User: An arginine on a loop beside a nonpolar patch of helix is the landmark of this site on a pentatricopeptide repeat-containing protein from Pentapetalae. How should I read mutants of a 67-residue minibinder against it?

Target: MKQVVQKARLTPRPVIVMKVMATLRANREIWKAVELIEFLERKGIPVGFESYELVVEGCLECCEYVLTGKVIVAMTERGFIPYIRVRQKVVEGLVNVNEFKLAYSVRESFAELGS

Starting binder: QSFISRARRELIRRVRRRIRRIFLEEYYEFISSSSGSDSVSDSEYFEFLAELIKDFLAILEKLEPPQ

A model of the two together, with the target as the first chain:
Amino acid sequence: MKQVVQKARLTPRPVIVMKVMATLRANREIWKAVELIEFLERKGIPVGFESYELVVEGCLECCEYVLTGKVIVAMTERGFIPYIRVRQKVVEGLVNVNEFKLAYSVRESFAELGS
Amino acid sequence: QSFISRARRELIRRVRRRIRRIFLEEYYEFISSSSGSDSVSDSEYFEFLAELIKDFLAILEKLEPPQ
Repeated sequence: MKQVVQKARLTPRPVIVMKVMATLRANREIWKAVELIEFLERKGIPVGFESYELVVEGCLECCEYVLTGKVIVAMTERGFIPYIRVRQKVVEGLVNVNEFKLAYSVRESFAELGS
Repeated sequence: QSFISRARRELIRRVRRRIRRIFLEEYYEFISSSSGSDSVSDSEYFEFLAELIKDFLAILEKLEPPQ
């Protein structure tokens, strides 16, 4: 009876998703990690804060600032709040690659969170 | 006109191996911690995982996104 609840809702344990994202980050396969997030979301499989954090950090490490902004928007749409360091780095990175409109938009989304 | 270099093929093989290991470890943790558990519900979960890993590996084998 108690096992039926988990069986009726077939999702992987969150730690599996997190370990996969960590593997992709460690190998700089960050575009694939973002594709995987999008796939999981389409299937209704929840992606946790820790997995989003791993992917965002990986995007920053790879200097993929536009991609970072996309992931951060997805994070905030799920109600997750990126750390202040991440928010500062993505805005700085976007400015450094002349993506001023996106930098402003990302900064505005953080203001809506009250930070 | 090679889409995949030797170094990239080796990287993809390594990543695929690690992902398979993650799923295999989930299988072993589940059966070793489930003394007296319902084997039918475990079978459904592992069939789900087997399908899921196929989708993960298919995503990894797609061509690079546009640069």

Model: As predictions: every structure and outcome is computed, with nothing measured in a lab. Mutations are always in the binder, and each mutant is compared with the baseline, the best design so far.

User: Binder Arg18, in helix 1, packs against target Thr23, and Phe48, in helix 2, against target Leu10, Thr11 and Pro12. Do Arg18Glu and Phe48Ala increase binding, decrease it or leave it unchanged?

Model: Predicted binding decreases sharply. Glu18 keeps its contact and hydrogen-bonds to target Asn27, but Ala48 reaches only Leu10. Uncovering that target loop may be costly, though the charge reversal could contribute.

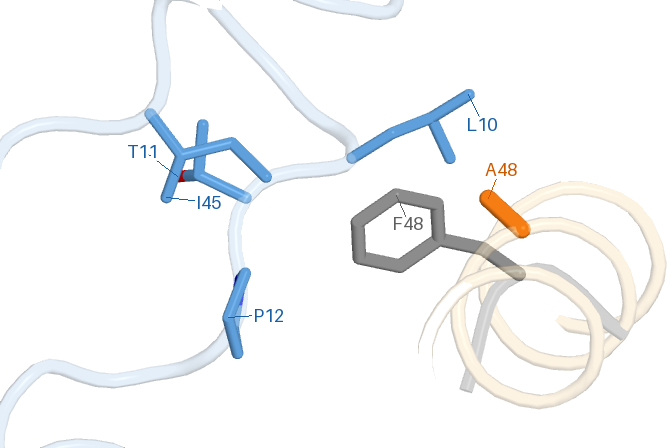
Phe48Ala beside target Leu10, Thr11, Pro12 and Ile45, with the old side chain gray, the new one orange and target residues blue. In every panel, a dashed line is a polar contact in that particular model; only those that persist from model to model count as bonds in the text.

User: Ile22 lies against target Ile16, Lys19 and Val20, and Leu52 against target Pro12. Would Ile22Glu with Leu52Ile tighten or loosen the grip?

Model: Loosen it greatly, by prediction, leaving no reliable pose. Burying a carboxylate against nonpolar side chains is a plausible cause, but neither mutation is isolated.

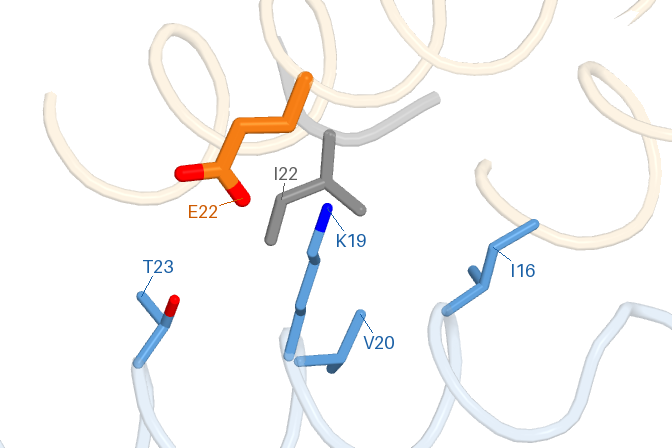
Ile22Glu, overlaid on the earlier pose, with target Ile16, Lys19, Val20 and Thr23.

User: Val15 rests on target Asn27, and Leu63, in the binder's tail, grazes target Lys32. Would Val15Ile with Leu63Pro be preferred over the baseline?

Model: Yes, it is predicted to bind better and becomes the baseline. Ile15 still meets Asn27, while Pro63 has no stable contact. Fuller packing or a stiffer tail might help; the contacts don't settle it.

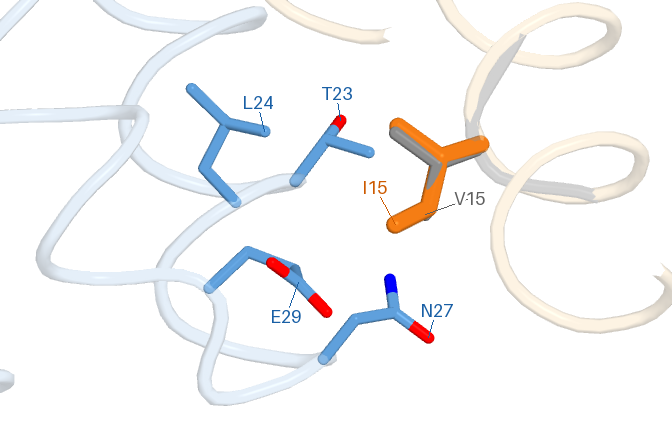
Val15Ile near target Thr23, Leu24, Asn27 and Glu29.

User: Take Arg18, on target Thr23, and Leu52, on target Pro12. With Arg18Thr and Leu52Asn, would binding remain the same?

Model: No, it is expected to fall steeply. Both contacts persist, so they don't explain the drop. Asparagine may be too polar beside the proline ring, and threonine favors a helix less than arginine does.

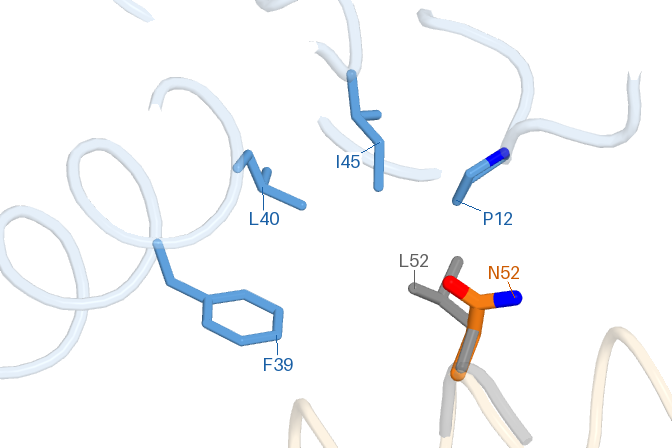
Leu52Asn among target Pro12, Phe39, Leu40 and Ile45.

User: Leu11 touches target Asn27, and Phe56 sits on target Val20, Leu36 and Leu40. What's the outcome of Leu11Thr with Phe56Met?

Model: No meaningful shift is predicted, so the baseline stays. Thr11 keeps Asn27, and Met56 covers target Val20, Leu36 and Phe39. A flexible nonpolar chain apparently can stand in for the ring.

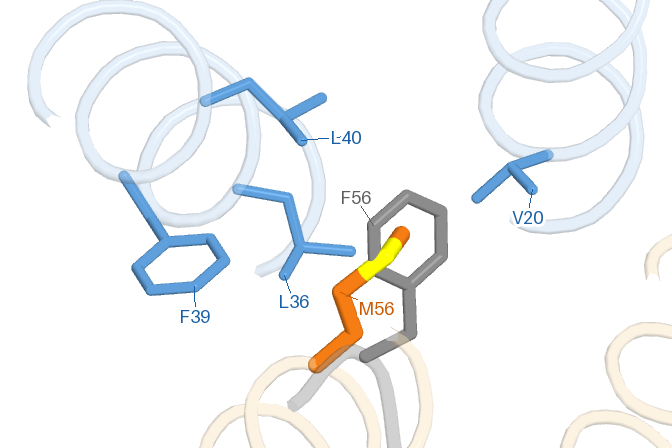
Phe56Met facing target Val20, Leu36, Phe39 and Leu40.

User: Phe48 covers target Leu10 through Pro12. Lys62 hydrogen-bonds through the backbone to target Lys32 and forms a salt bridge with target Glu35. Do Phe48Ile and Lys62His make a better or worse binder?

Model: Neither; it stays comparable in the prediction. Ile48 retains Leu10 and Pro12, and His62 keeps the backbone bond while hydrogen-bonding to Glu35. Each seems to preserve enough of the old role.

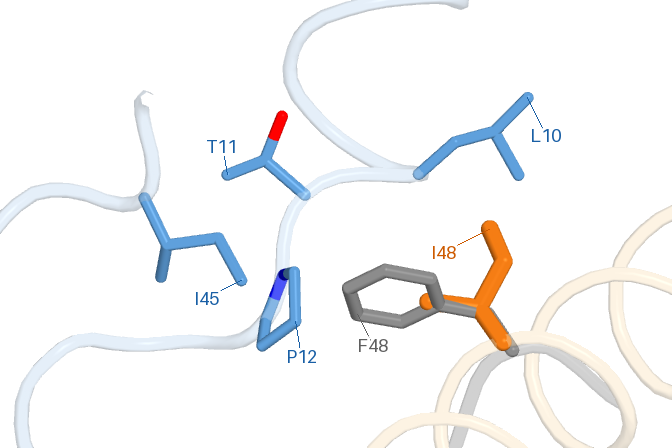
Phe48Ile alongside target Leu10, Thr11, Pro12 and Ile45.

User: Leu49 brushes target Pro12. Ile59 packs against target Glu35, Leu36 and Phe39, with a backbone bond to target Lys32. How would you classify binding after Leu49Ile and Ile59Val?

Model: As strongly decreased, in the model. Ile49 makes no lasting contact, and the shorter Val59 loses Phe39. That lost packing may matter, as might a new β-branched residue within helix 2.

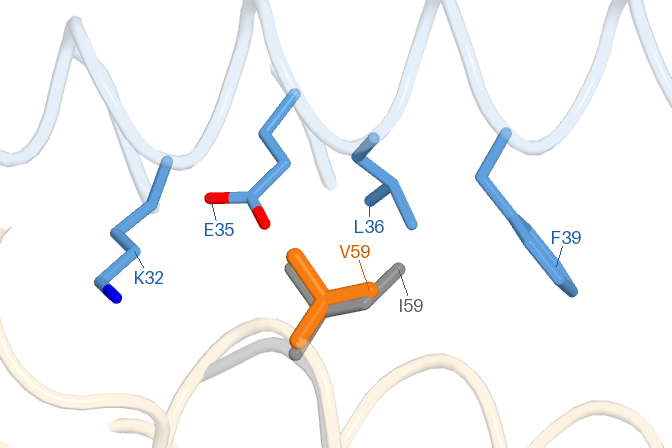
Ile59Val with target Lys32, Glu35, Leu36 and Phe39.

User: In helix 1, Ile19 meets target Val20 and Phe23 meets target Ile16. Would Ile19Val with Phe23Leu tighten or loosen the hold?

Model: The predicted hold is much looser. Neither smaller side chain keeps a consistent contact, suggesting that this patch needs reach as well as nonpolar character.

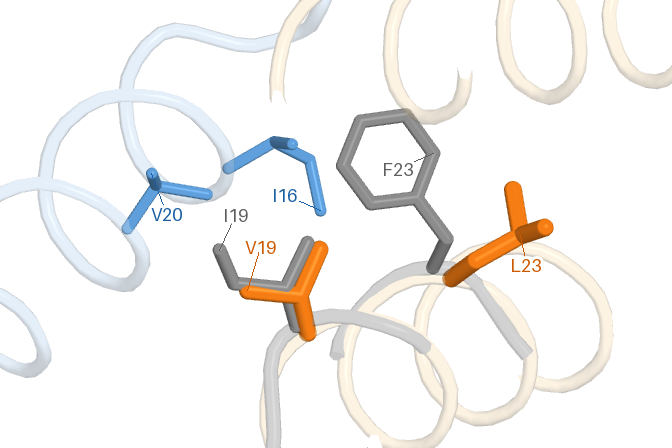
Phe23Leu and Ile19Val opposite target Ile16 and Val20.

User: Arg18 leans on target Thr23, and Glu64, in the tail, sits near the similarly charged target Glu29. Would Arg18Leu with Glu64Ile beat the baseline?

Model: No; neither design is predicted to bind better. Leu18 still packs against Thr23, so a positive charge seems dispensable there. Ile64 has no regular partner, and removing the like-charge pair brings no evident net gain.

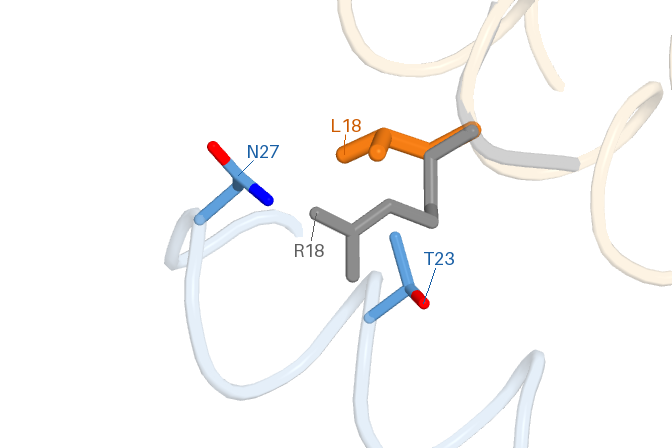
Arg18Leu next to target Thr23 and Asn27.

User: Return to Phe48, on target Leu10 through Pro12, and Ile59, on target Lys32, Glu35, Leu36 and Phe39. Would binding hold steady with Phe48Leu and Ile59Phe?

Model: No, computed binding decreases. Leu48 keeps all its partners, but Phe59 loses the backbone bond to Lys32, and binder Lys62 loses its salt bridge to Glu35. The bulkier ring may displace this end of the binder.

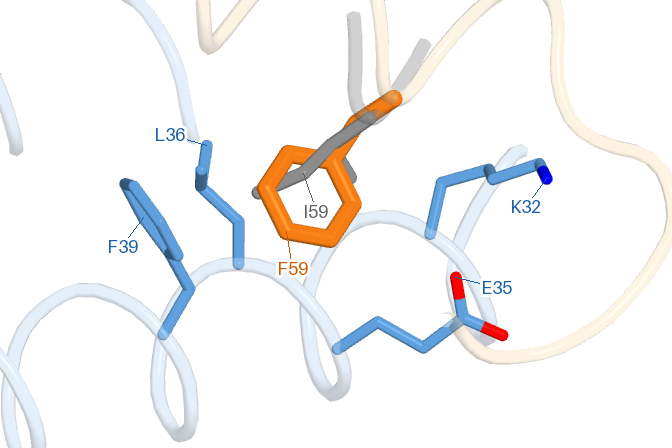
Ile59Phe against target Lys32, Glu35, Leu36 and Phe39.

User: Ile15 touches target Asn27, and Phe48 the target's Leu10 through Pro12. What comes of Ile15Phe with Phe48Ile?

Model: A large predicted reduction. Phe15 adds contacts with target Thr23 and Glu29, while Ile48 gives up Thr11. Since Phe48Ile was tolerated alongside Lys62His, suspicion falls on Phe15, perhaps too bulky for this polar edge.

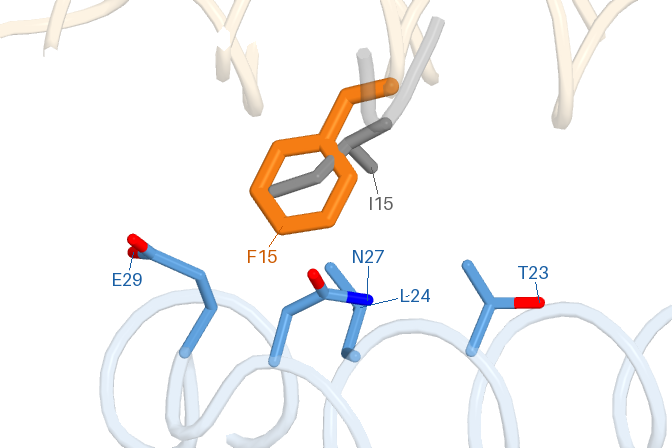
Ile15Phe amid target Thr23, Leu24, Asn27 and Glu29.

User: Glu26 forms a salt bridge with target Arg13 and packs against it and target Ile16. Leu60 skims target Leu24 and Lys32. Is the binder better or worse with Glu26Met and Leu60Ala?

Model: Far worse, as modelled, with no dependable placement on the target. Methionine cannot pair with the arginine's charge, and alanine removes nonpolar bulk; either loss could be responsible.

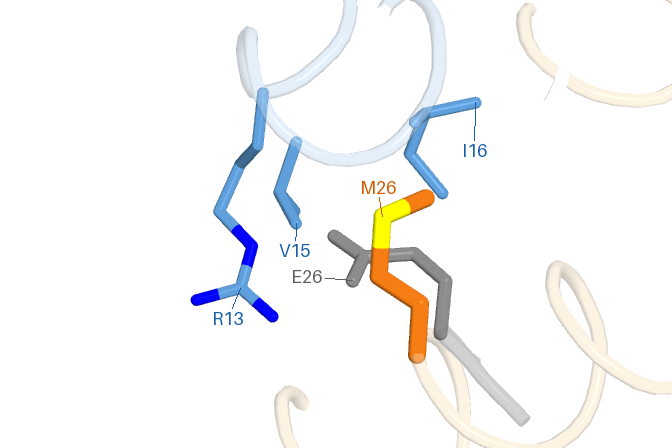
Glu26Met, superimposed on the earlier pose, with target Arg13, Val15 and Ile16.

User: Binder Glu29 only just reaches target Arg13, and Leu52 rests on target Pro12. Is binding increased, decreased or unchanged by Glu29Ala with Leu52Ile?

Model: Decreased, by prediction. Ala29 remains marginal, while Ile52 leaves Pro12 and merely grazes target Ile45. Leucine's shape may fit better, though losing a negative charge near Arg13 could also count.

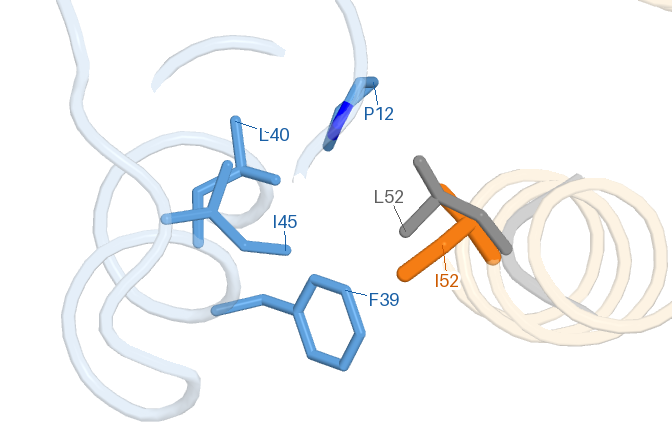
Leu52Ile near target Pro12, Phe39, Leu40 and Ile45.

User: Ser33, in helix 1, has no settled contact, and Leu60 lightly touches target Leu24 and Lys32. Would Ser33Arg with Leu60Ile tighten or loosen the grip?

Model: Tighten it, the prediction says, and this becomes the baseline. Ile60 packs against Leu24 and takes over Ile59's backbone bond to Lys32. Arg33 lies against target Arg13 despite their like charges. Binder Glu25 gains a salt bridge to target Lys19, and Glu26 a hydrogen bond to Arg13's backbone. Both helices may sit more snugly, though the credit can't be divided.

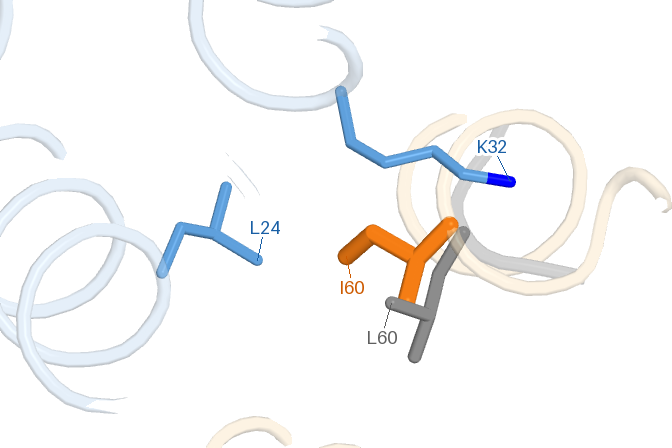
Leu60Ile beside target Leu24 and Lys32.

User: Ile59 now packs against target Glu35, Leu36 and Phe39, while Pro66, in the tail, has no fixed partner. Is Ile59Leu with Pro66His preferable?

Model: No, the baseline is predicted to bind better. His66 finds target Trp31, but Leu59 trades Phe39 for target Lys32, and binder Glu26 loses its bond to target Arg13's backbone. The different branching may shift the binder's seating.

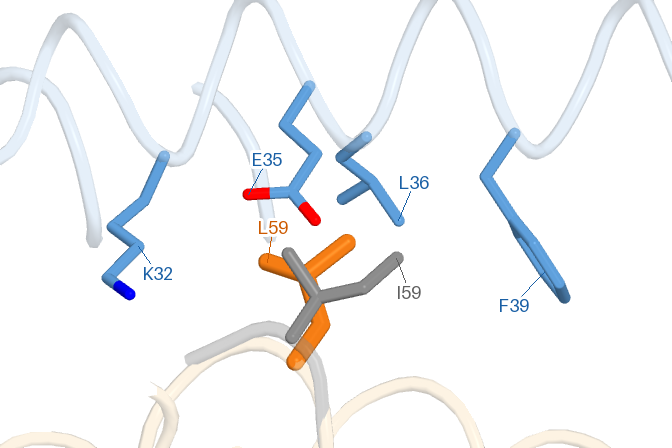
Ile59Leu with target Lys32, Glu35, Leu36 and Phe39.

User: Asp55 touches target Phe39, and Phe56 spans target Val20, Leu36, Phe39 and Leu40. If Asp55Glu and Phe56Ile were the only differences, would binding remain the same?

Model: Yes, about the same in the model, so the baseline stands. Ile56 keeps only Leu36, while the longer Glu55 adds a salt bridge to target Lys43. That gain might offset the lost packing.

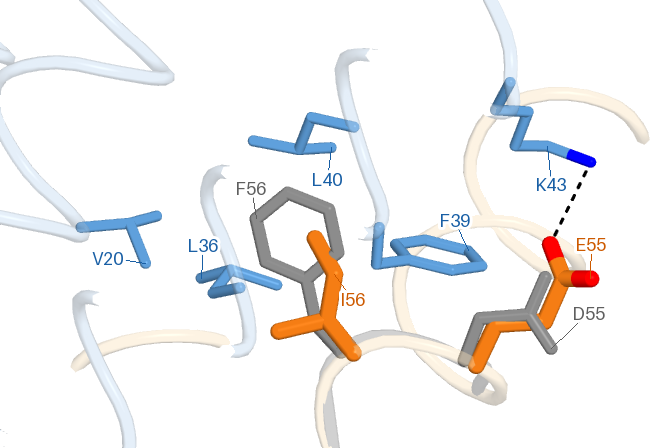
Phe56Ile and Asp55Glu facing target Val20, Leu36, Phe39, Leu40 and Lys43.

User: Ile19 sits on target Val20, and Ile59 on target Glu35, Leu36 and Phe39. What's the result of Ile19His with Ile59Lys?

Model: A severe reduction in predicted binding, with no trustworthy pose. Both mutations put polar groups against largely nonpolar surface, probably at the cost of shedding water without good replacement partners.

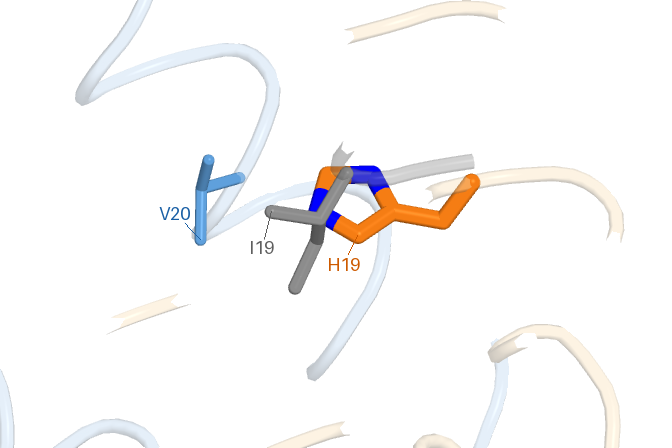
Ile19His, placed on the earlier pose, beside target Val20.

User: Asp55 and Ile59 both touch target Phe39, and Ile59 also meets target Glu35 and Leu36. Do Asp55Glu and Ile59Leu together give a better or worse binder?

Model: A worse one, by prediction. Glu55 keeps Phe39 but forms no salt bridge here. Leu59 again swaps Phe39 for target Lys32, and binder Glu26 again loses its bond to target Arg13's backbone. The repetition points to Ile59Leu as the likely liability.

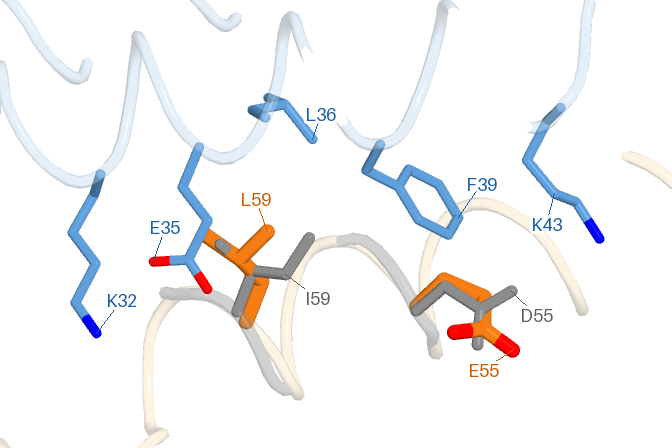
Ile59Leu and Asp55Glu near target Lys32, Glu35, Leu36, Phe39 and Lys43.

User: Which design comes out best overall?

Model: The one carrying Val15Ile, Leu63Pro, Ser33Arg and Leu60Ile. It is predicted to bind better than the start, with a confidently modelled interface.

Final binder: QSFISRARRELIRRIRRRIRRIFLEEYYEFISRSSGSDSVSDSEYFEFLAELIKDFLAIIEKPEPPQ

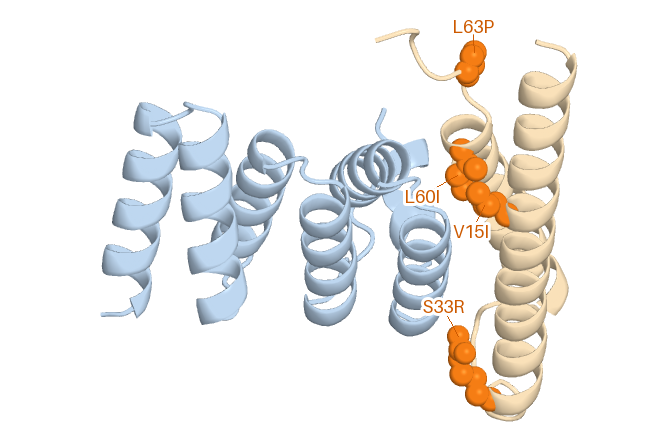
The whole final complex, target pale blue and binder pale orange, with side chains that differ from the start as orange spheres.

User: So what does this target want from a binder?

Model: The predictions favor well-fitted nonpolar side chains with charged partners around them, though paired mutations make each assignment an inference. In helix 1, keep Ile19, Ile22 and Phe23 over target Ile16 and Val20, Glu26 against target Arg13, and a modest side chain such as Ile15 by target Asn27.

In helix 2, they favor a sizeable nonpolar residue at 48 and leucine at 52 around target Pro12, isoleucine at 59 on target Leu36 and Phe39, and isoleucine at 60 on target Leu24. Binder position 56 appears to accept methionine or isoleucine, 18 leucine, and 62 histidine.

They argue against charged or polar replacements at 19, 22, 52 and 59, shrinking the side chains at 19 and 23, and aromatic rings at 15 or 59. Extra contacts alone do not guarantee better predicted binding.